Mutating a minibinder against a MarR family regulator

The target is a DNA-binding transcriptional regulator of the MarR family, from Aurantimonadaceae. The site is mostly helical, with a short loop, and mixes charged side chains with small or hydrophobic ones.

Target sequence: MSSSAQQPNISAAASPQSRAFVPSLVNIMKSGRALITLRLAEIGLHSGQDHLLVALDPNGAPQLVSQLAEATGVRASTTSKMLDRLELKGLVTRRSDGPDRRHTMVSLTPEGIALRAEVETLWENVEAYIMRGCADGEEEDVRHAASRLDALMTERLRRLR

Starting binder, 63 residues: MTVWEEMLAELSAIRAEYSGPLRRDVENFMEELRIMEEDGESEEDGEELFAYFVVYIRQKAAQ

Modelled complex:
């Protein structure tokens, strides 16, 4: 059995949810990354590659690398490194009209399309794993709260531009 | 030795304990840490994931 229900370290304050909003957000970011990365490793993907694959067209239509970087919120240089790694795995192909990377197009290969679909399933499985801890009826509240947090925080960051 | 090098050395030792899918999982975790270092992520972020990698592998091996 059965001791797996033990709580992680708890602050000296009262319930983290009632008194520790910002520390909880930070922990959610770290915990979410860990949960996803553990699953990605089993299918040979690394952190961030899931987001990049899902941002590509599911039918393999070409997209500009610059547009992909903007869509994922990642620097173009980092996006290019990720694409190098995915191309070595046969998951994407790139086409360029010379040395100017602004015009590089990228698309999923057939293997990339299949793995993209596996990533979507993986994300669903991670969600289900997290939701196992929900009380009856709580799952929808958690999902709604996550959606609201995403929107609120994204808007704050957008205004820093 | 950097913290990254220490973590990779520990995973390398763990990799040697296993074969097949478990060894491959450890190799993928090692590559994840290398990518994090190359991309300039903090040692703290690496250490947090490393701790989960070790627990995950040990639990999966015990199944």

Nothing here is measured: the structures and all effects on binding are a model's predictions. Each trial mutates the best binder so far, called the incumbent, and is compared with it.

1. What happens with M36A in the binder's helix 2 and F53I in helix 3? Result: The pair is predicted to be very harmful. Binder Phe53 lies against target Thr37 and Leu38, whereas isoleucine only grazes Leu38. Position 36 skims target Arg33 before and after. Losing the ring's coverage is a plausible cause, though neither mutation is tested alone.

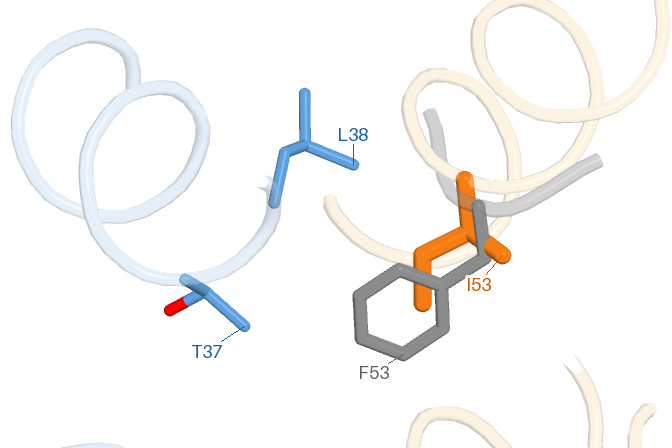
F53I beside target Thr37 and Leu38, with the old side chain in gray, the new in orange and target residues in blue. Throughout, dashed lines are the polar contacts of just the one model drawn; some don't hold up in repeat predictions, and the text doesn't count them.

2. How does E31V, in helix 2, fare? Result: It is predicted to be very harmful. Valine rests on target His46 just as glutamate does, so the contacts do not explain the drop. Valine branches close to the backbone and suits helices less well, which may matter.

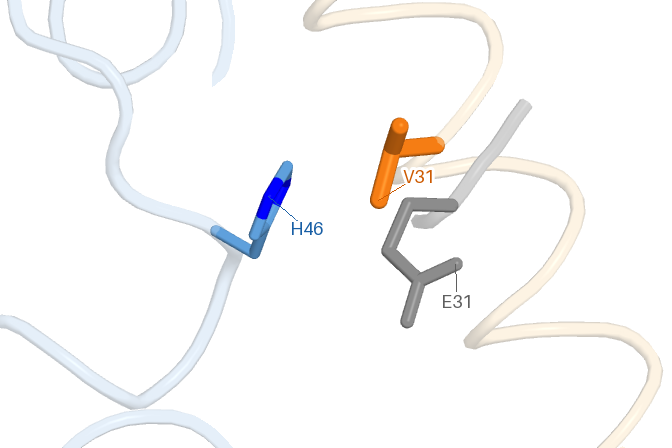
E31V next to target His46.

3. What does F53P do in helix 3? Result: This mutation is predicted to be severely harmful. No reliable binding arrangement emerges. Proline removes the ring that covers target Thr37 and Leu38, and it cannot donate a backbone hydrogen bond, so it probably disrupts the helix too.

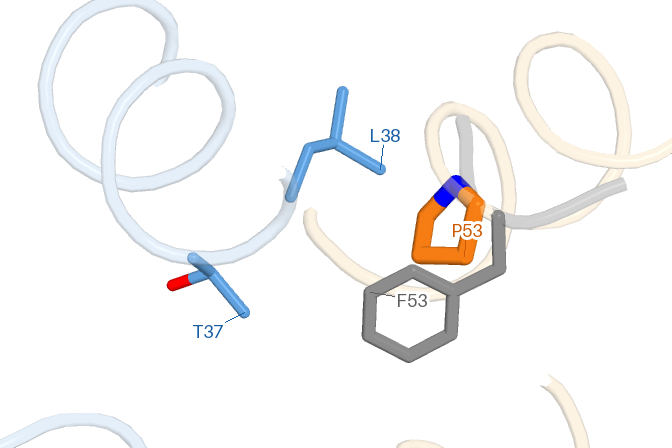
F53P with target Thr37 and Leu38.

4. What follows from E32H, in helix 2? Result: The change is predicted to be strongly harmful. Histidine still touches target Thr37 and His46 and bonds to the Ser47 backbone, but the glutamate's hydrogen bond to His46 is gone. Binder Phe29 and Phe53 also lose some packing. The site may prefer a flexible, negatively charged hydrogen-bond acceptor here.

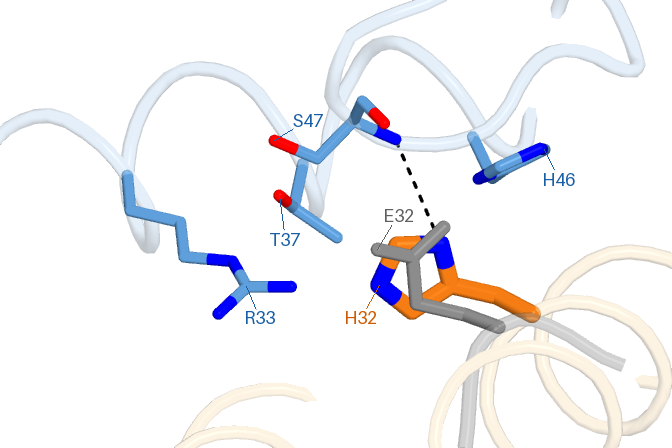
E32H among target Arg33, Thr37, His46 and Ser47.

5. What about I35T in helix 2 with E44D in helix 3? Result: Together they are predicted to be very harmful. The complex can no longer be modelled with confidence. Binder Ile35 ordinarily leans on target His46 and Arg85, while binder Glu44 hardly reaches target Lys30. Shrinking position 35 seems the likelier problem, but aspartate could also weaken helix 3.

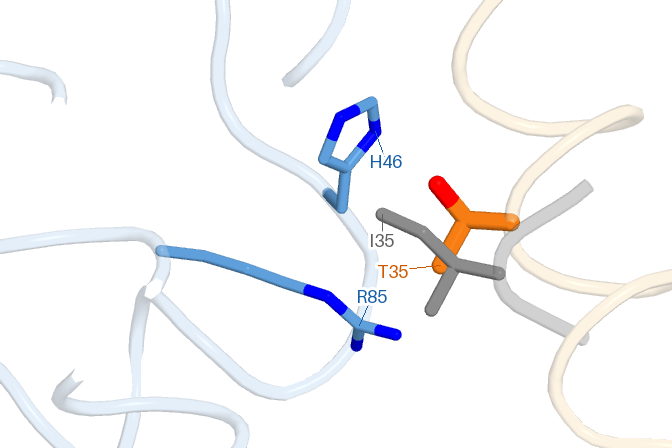
I35T near target His46 and Arg85.

6. How does the binder respond to E38D in helix 2 and Y52V in helix 3? Result: The combination is predicted to be highly harmful. Binder Asp38 keeps the salt bridge to target Arg85 and adds one to Lys81. However, binder Tyr52 sits on target Ala34, which valine scarcely reaches, and neighbouring phenylalanines lose contacts. The lost packing may outweigh the extra charge pairing.

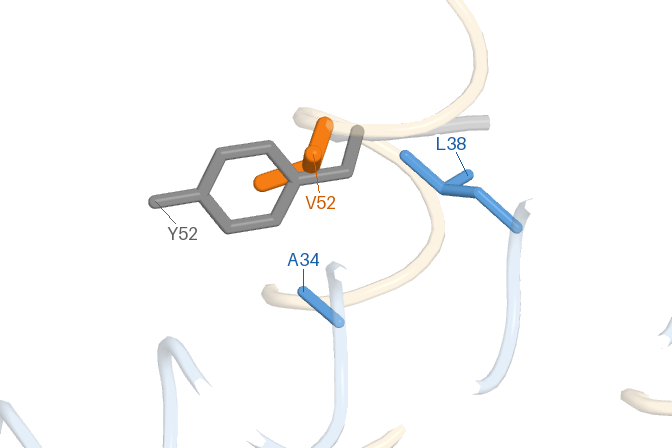
Y52V facing target Ala34 and Leu38.

7. What does I35Y do in helix 2? Result: It is predicted to be helpful. Tyrosine has the same partners as isoleucine, target His46 and Arg85, and binder Glu31 gains a hydrogen bond to His46. A broad aromatic ring plausibly fits the flat histidine and arginine groups better than a branched aliphatic chain does. I35Y joins the incumbent.

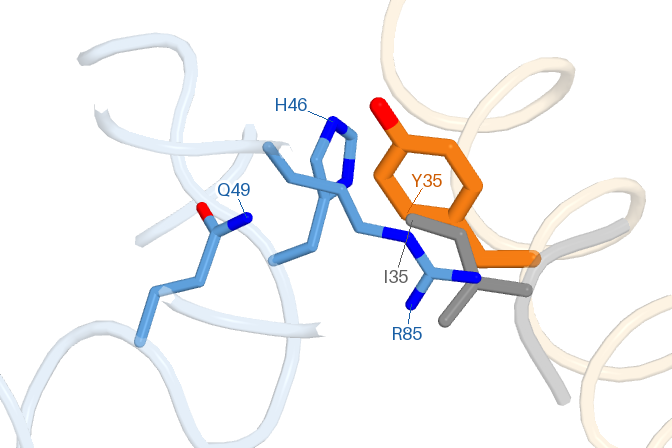
I35Y with target His46, Gln49 and Arg85.

8. What comes of L49W, in helix 3? Result: The mutation is predicted to be very harmful. Binder Leu49 nestles against target Arg33 and Ala34, but with tryptophan there is no trustworthy placement of the binder. The large, rigid ring may simply lack room.

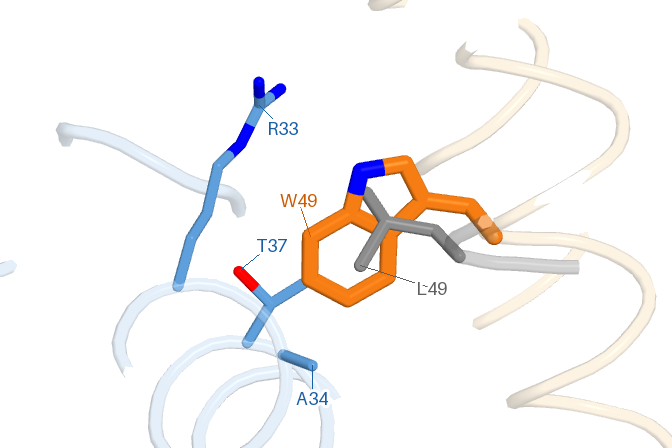
L49W beside target Arg33, Ala34 and Thr37.

9. How do D25M and N28S, both in helix 2, fare? Result: This pair is predicted to be helpful. Binder Asp25 puts a negative charge near target Glu42, while neutral methionine packs against that residue. Binder Ser28 stays on target Ala41 but gives up the asparagine's hydrogen bond to its backbone. Relief of charge repulsion is an appealing explanation, although the two effects cannot be separated. Both mutations are carried forward.

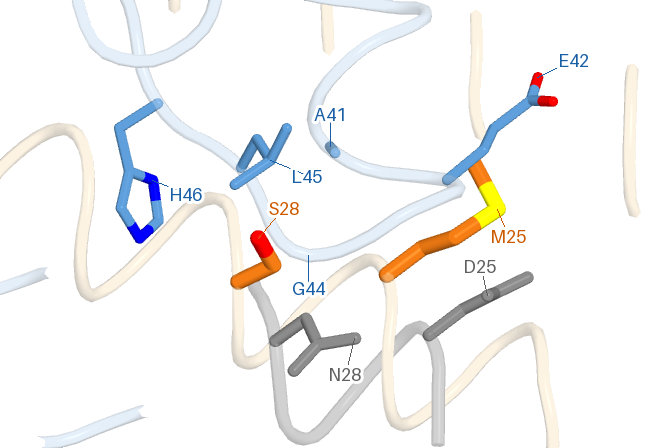
N28S and D25M alongside target Ala41, Glu42, Gly44, Leu45 and His46.

10. What happens with S28Q and E32D in helix 2? Result: They are predicted to be strongly harmful. Binder Gln28 extends to target Gly44 and Leu45, bonding to the Leu45 backbone. Binder Asp32 keeps the hydrogen bond to target His46 but loses Thr37 and Ser47. Since the charge is unchanged, the glutamate's length may matter, though Gln28 could share the blame.

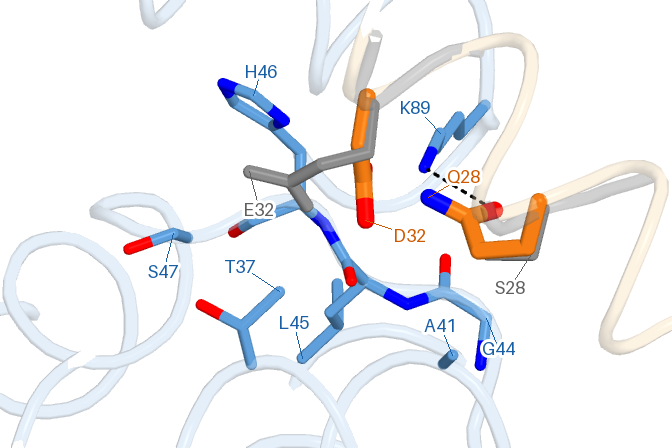
E32D and S28Q near target Thr37, Ala41, Gly44, Leu45, His46 and Ser47.

11. What is the effect of F29H, in helix 2? Result: It is predicted to be harmless, with no real gain, so the incumbent stays. Binder Phe29 starts out on target Leu38 and Ala41, but since trial 9 it only brushes Thr37. Histidine makes no lasting contact, and there is apparently little left to lose here.

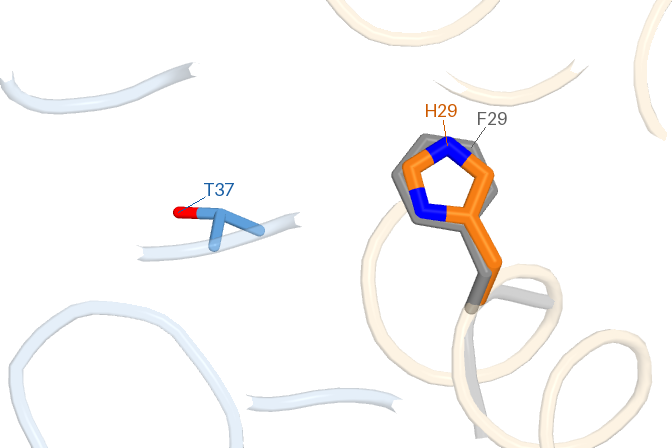
F29H near target Thr37.

12. What about E6R in helix 1 with Q59E in helix 3? Result: The two together are predicted to be helpful. Neither new side chain holds a steady contact, and binder Gln59 only grazes target Gln6 beforehand. Elsewhere, binder Met36 settles onto target Arg33 and binder Tyr56 loses packing on target Glu42. These shifts do not clearly explain the gain, which may arise within the binder. Both mutations enter the incumbent.

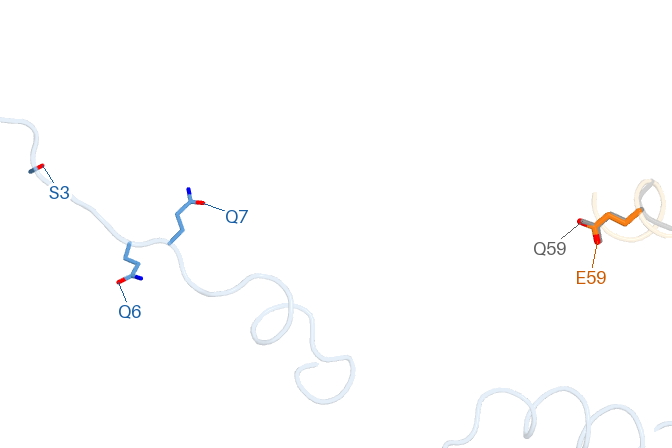
Q59E with target Ser3, Gln6 and Gln7.

13. What does F53Y do in helix 3? Result: It is predicted to be very harmful. The ring stays on target Leu38, but binder Met25 leaves target Glu42 and binder Glu32 leaves target Thr37, while binder Phe29 regains packing. Perhaps the added hydroxyl fits poorly in this hydrophobic spot and shifts the interface.

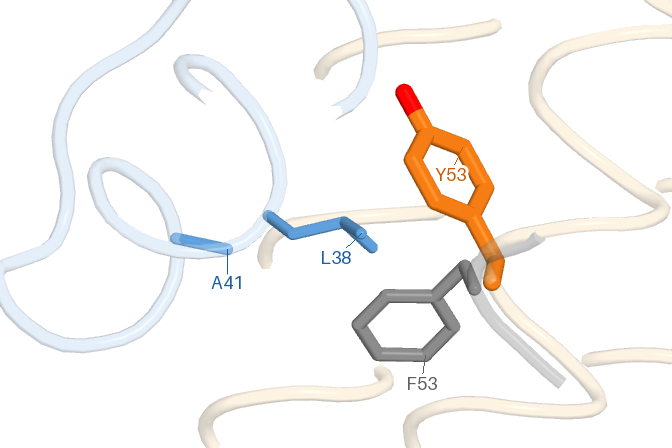
F53Y beside target Leu38 and Ala41.

14. How do E32F in helix 2 and Y52E in helix 3 fare? Result: This combination is predicted to be severely harmful. Binder Glu32 now forms a salt bridge with target Arg33 and a hydrogen bond to the Ser47 backbone; phenylalanine fills the space but can make neither. Binder Glu52 has little of the tyrosine's hold on target Ala34 and Leu38. Either mismatch, grease at a polar spot or charge at a greasy one, could be responsible.

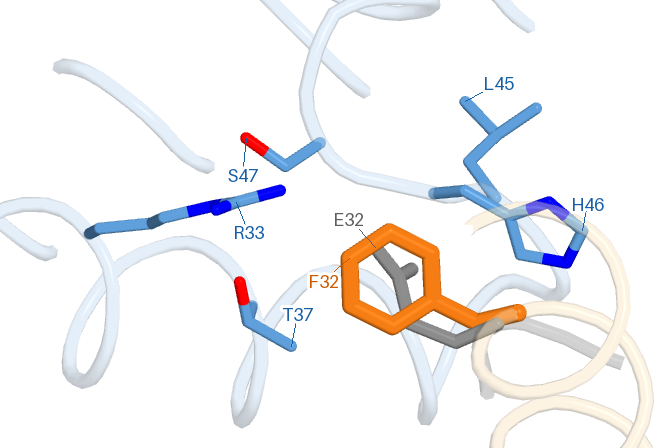
E32F among target Arg33, Thr37, Leu45, His46 and Ser47.

15. What follows from Y35D, in helix 2? Result: The mutation is predicted to be highly harmful. Aspartate gains a hydrogen bond to target His46 and a salt bridge to Arg85, yet the ring's packing on His46 disappears, as does that of binder Glu31. Together with trials 5 and 7, this suggests that position 35 needs breadth more than charge.

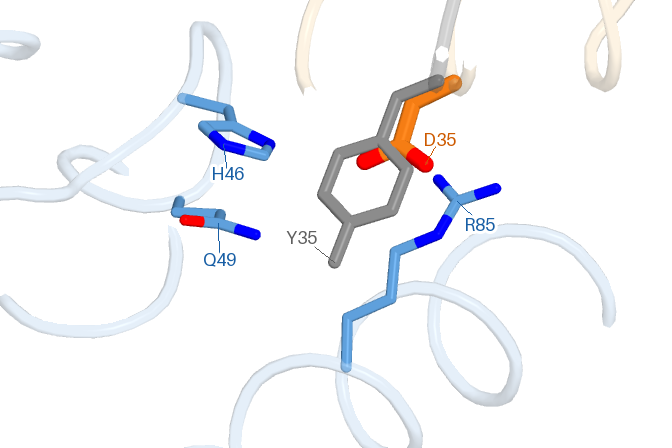
Y35D with target His46, Gln49 and Arg85.

16. What happens with S28I in helix 2 and Y56F in helix 3? Result: The pair is predicted to be harmful. Binder Ile28 adds contacts with target Gly44 and His46. Binder Phe56 remains on target Leu38 but lacks the hydroxyl that bonds to Glu42. The cost could come from that missing bond or from crowding at the target's loop.

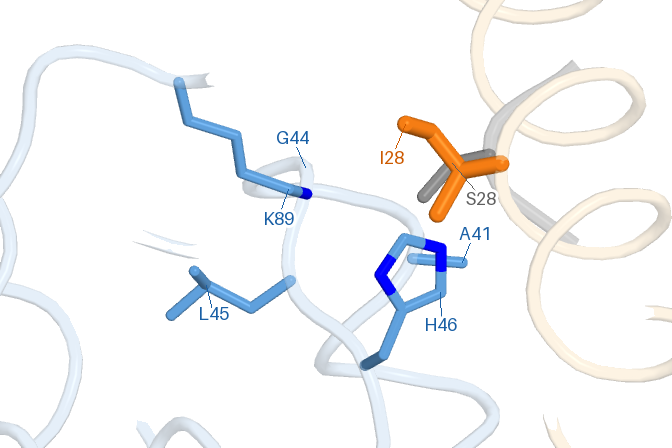
S28I near target Ala41, Gly44, Leu45, His46 and Lys89.

17. And S28Y in helix 2 with K60Y in helix 3? Result: These are predicted to be harmful. Binder Tyr28 spreads across target Ala41, Gly44 and His46, while replacing binder Lys60 removes its salt bridge to target Glu42. Binder Met25 also loses Glu42. Extra contact at position 28 again brings no net benefit, but it again comes with a loss elsewhere.

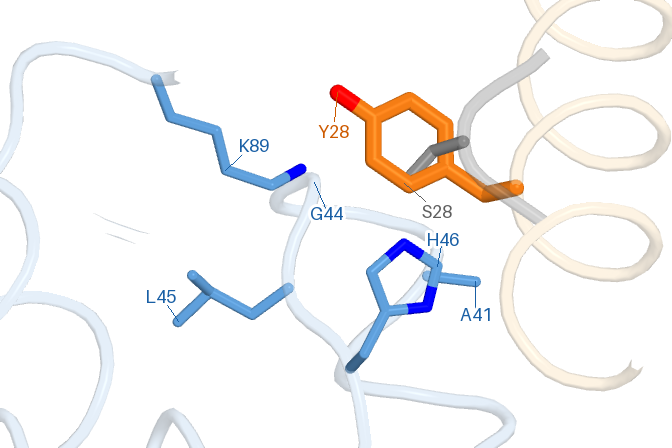
S28Y beside target Ala41, Gly44, Leu45, His46 and Lys89.

18. What comes of E31L in helix 2 and E48D in helix 3? Result: They are predicted to be harmless, leaving the incumbent in place. Binder Leu31 keeps the packing on target His46, and binder Asp48 loses the salt bridge to target Lys30, which therefore looks dispensable. Leucine suits helices better than valine, which may explain the contrast with trial 2, although the surrounding design has changed.

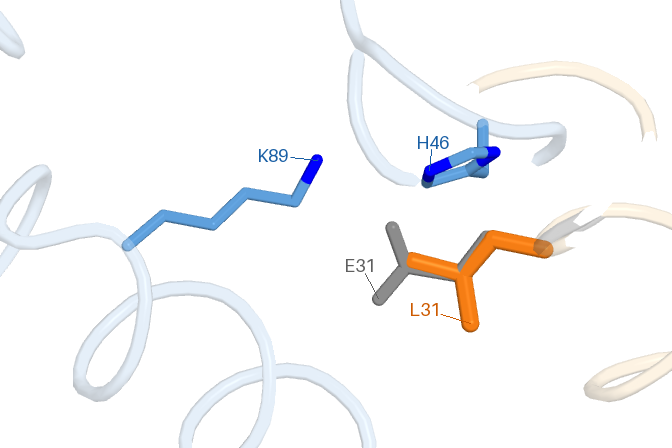
E31L with target His46 and Lys89.

19. How do M25F in helix 2 and E48Q in helix 3 fare? Result: The pair is predicted to be very harmful. Binder Phe25 touches target Ala41 as well as Glu42, binder Gln48 loses the bridge to target Lys30, and binder Tyr52 slips off target Leu38. Because trial 18 tolerates losing that bridge, suspicion falls on the rigid ring at position 25, without proof.

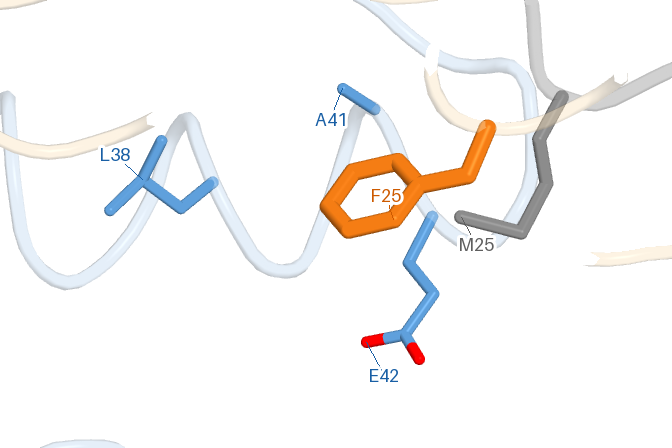
M25F against target Leu38, Ala41 and Glu42.

The best design overall is the incumbent from trial 12, carrying E6R, D25M, N28S, I35Y and Q59E. It is predicted to be far better than the start, with a confidently modelled interface.

Final binder: MTVWERMLAELSAIRAEYSGPLRRMVESFMEELRYMEEDGESEEDGEELFAYFVVYIREKAAQ

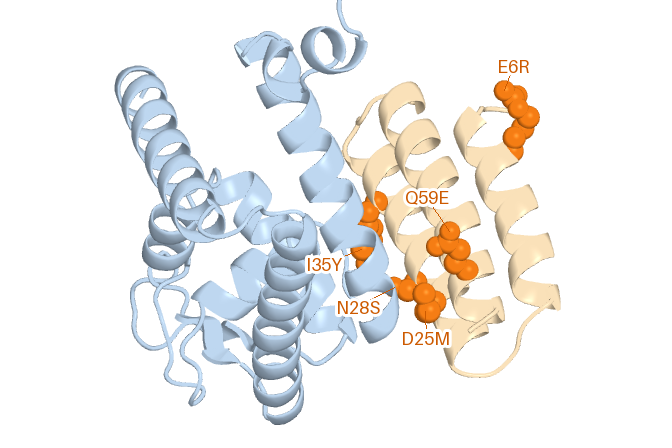
The final complex, with the target in pale blue, the binder in pale orange and side chains that differ from the start as orange spheres.

What does this target want? The predictions favor a hydrophobic face on helix 3, with binder Leu49, Tyr52 and Phe53 covering target Ala34 and Leu38. On helix 2, they favor an aromatic ring at position 35 against target His46 and Arg85, and a glutamate at 32 that reaches target Arg33 and the Ser47 backbone.

Around this core, the favored design sets binder Glu38, Asp39 and Glu41 against the target's basic residues. It meets target Glu42 with a neutral, flexible Met25, the hydroxyl of Tyr56 and the positive charge of Lys60, and keeps position 28 small, though these preferences rest on paired mutations. Positions 29 and 48 appear more forgiving.

The predictions argue against tryptophan at 49, proline or tyrosine at 53, histidine at 32, valine at 31 and aspartate at 35. They also caution against trading aromatic packing for a new salt bridge.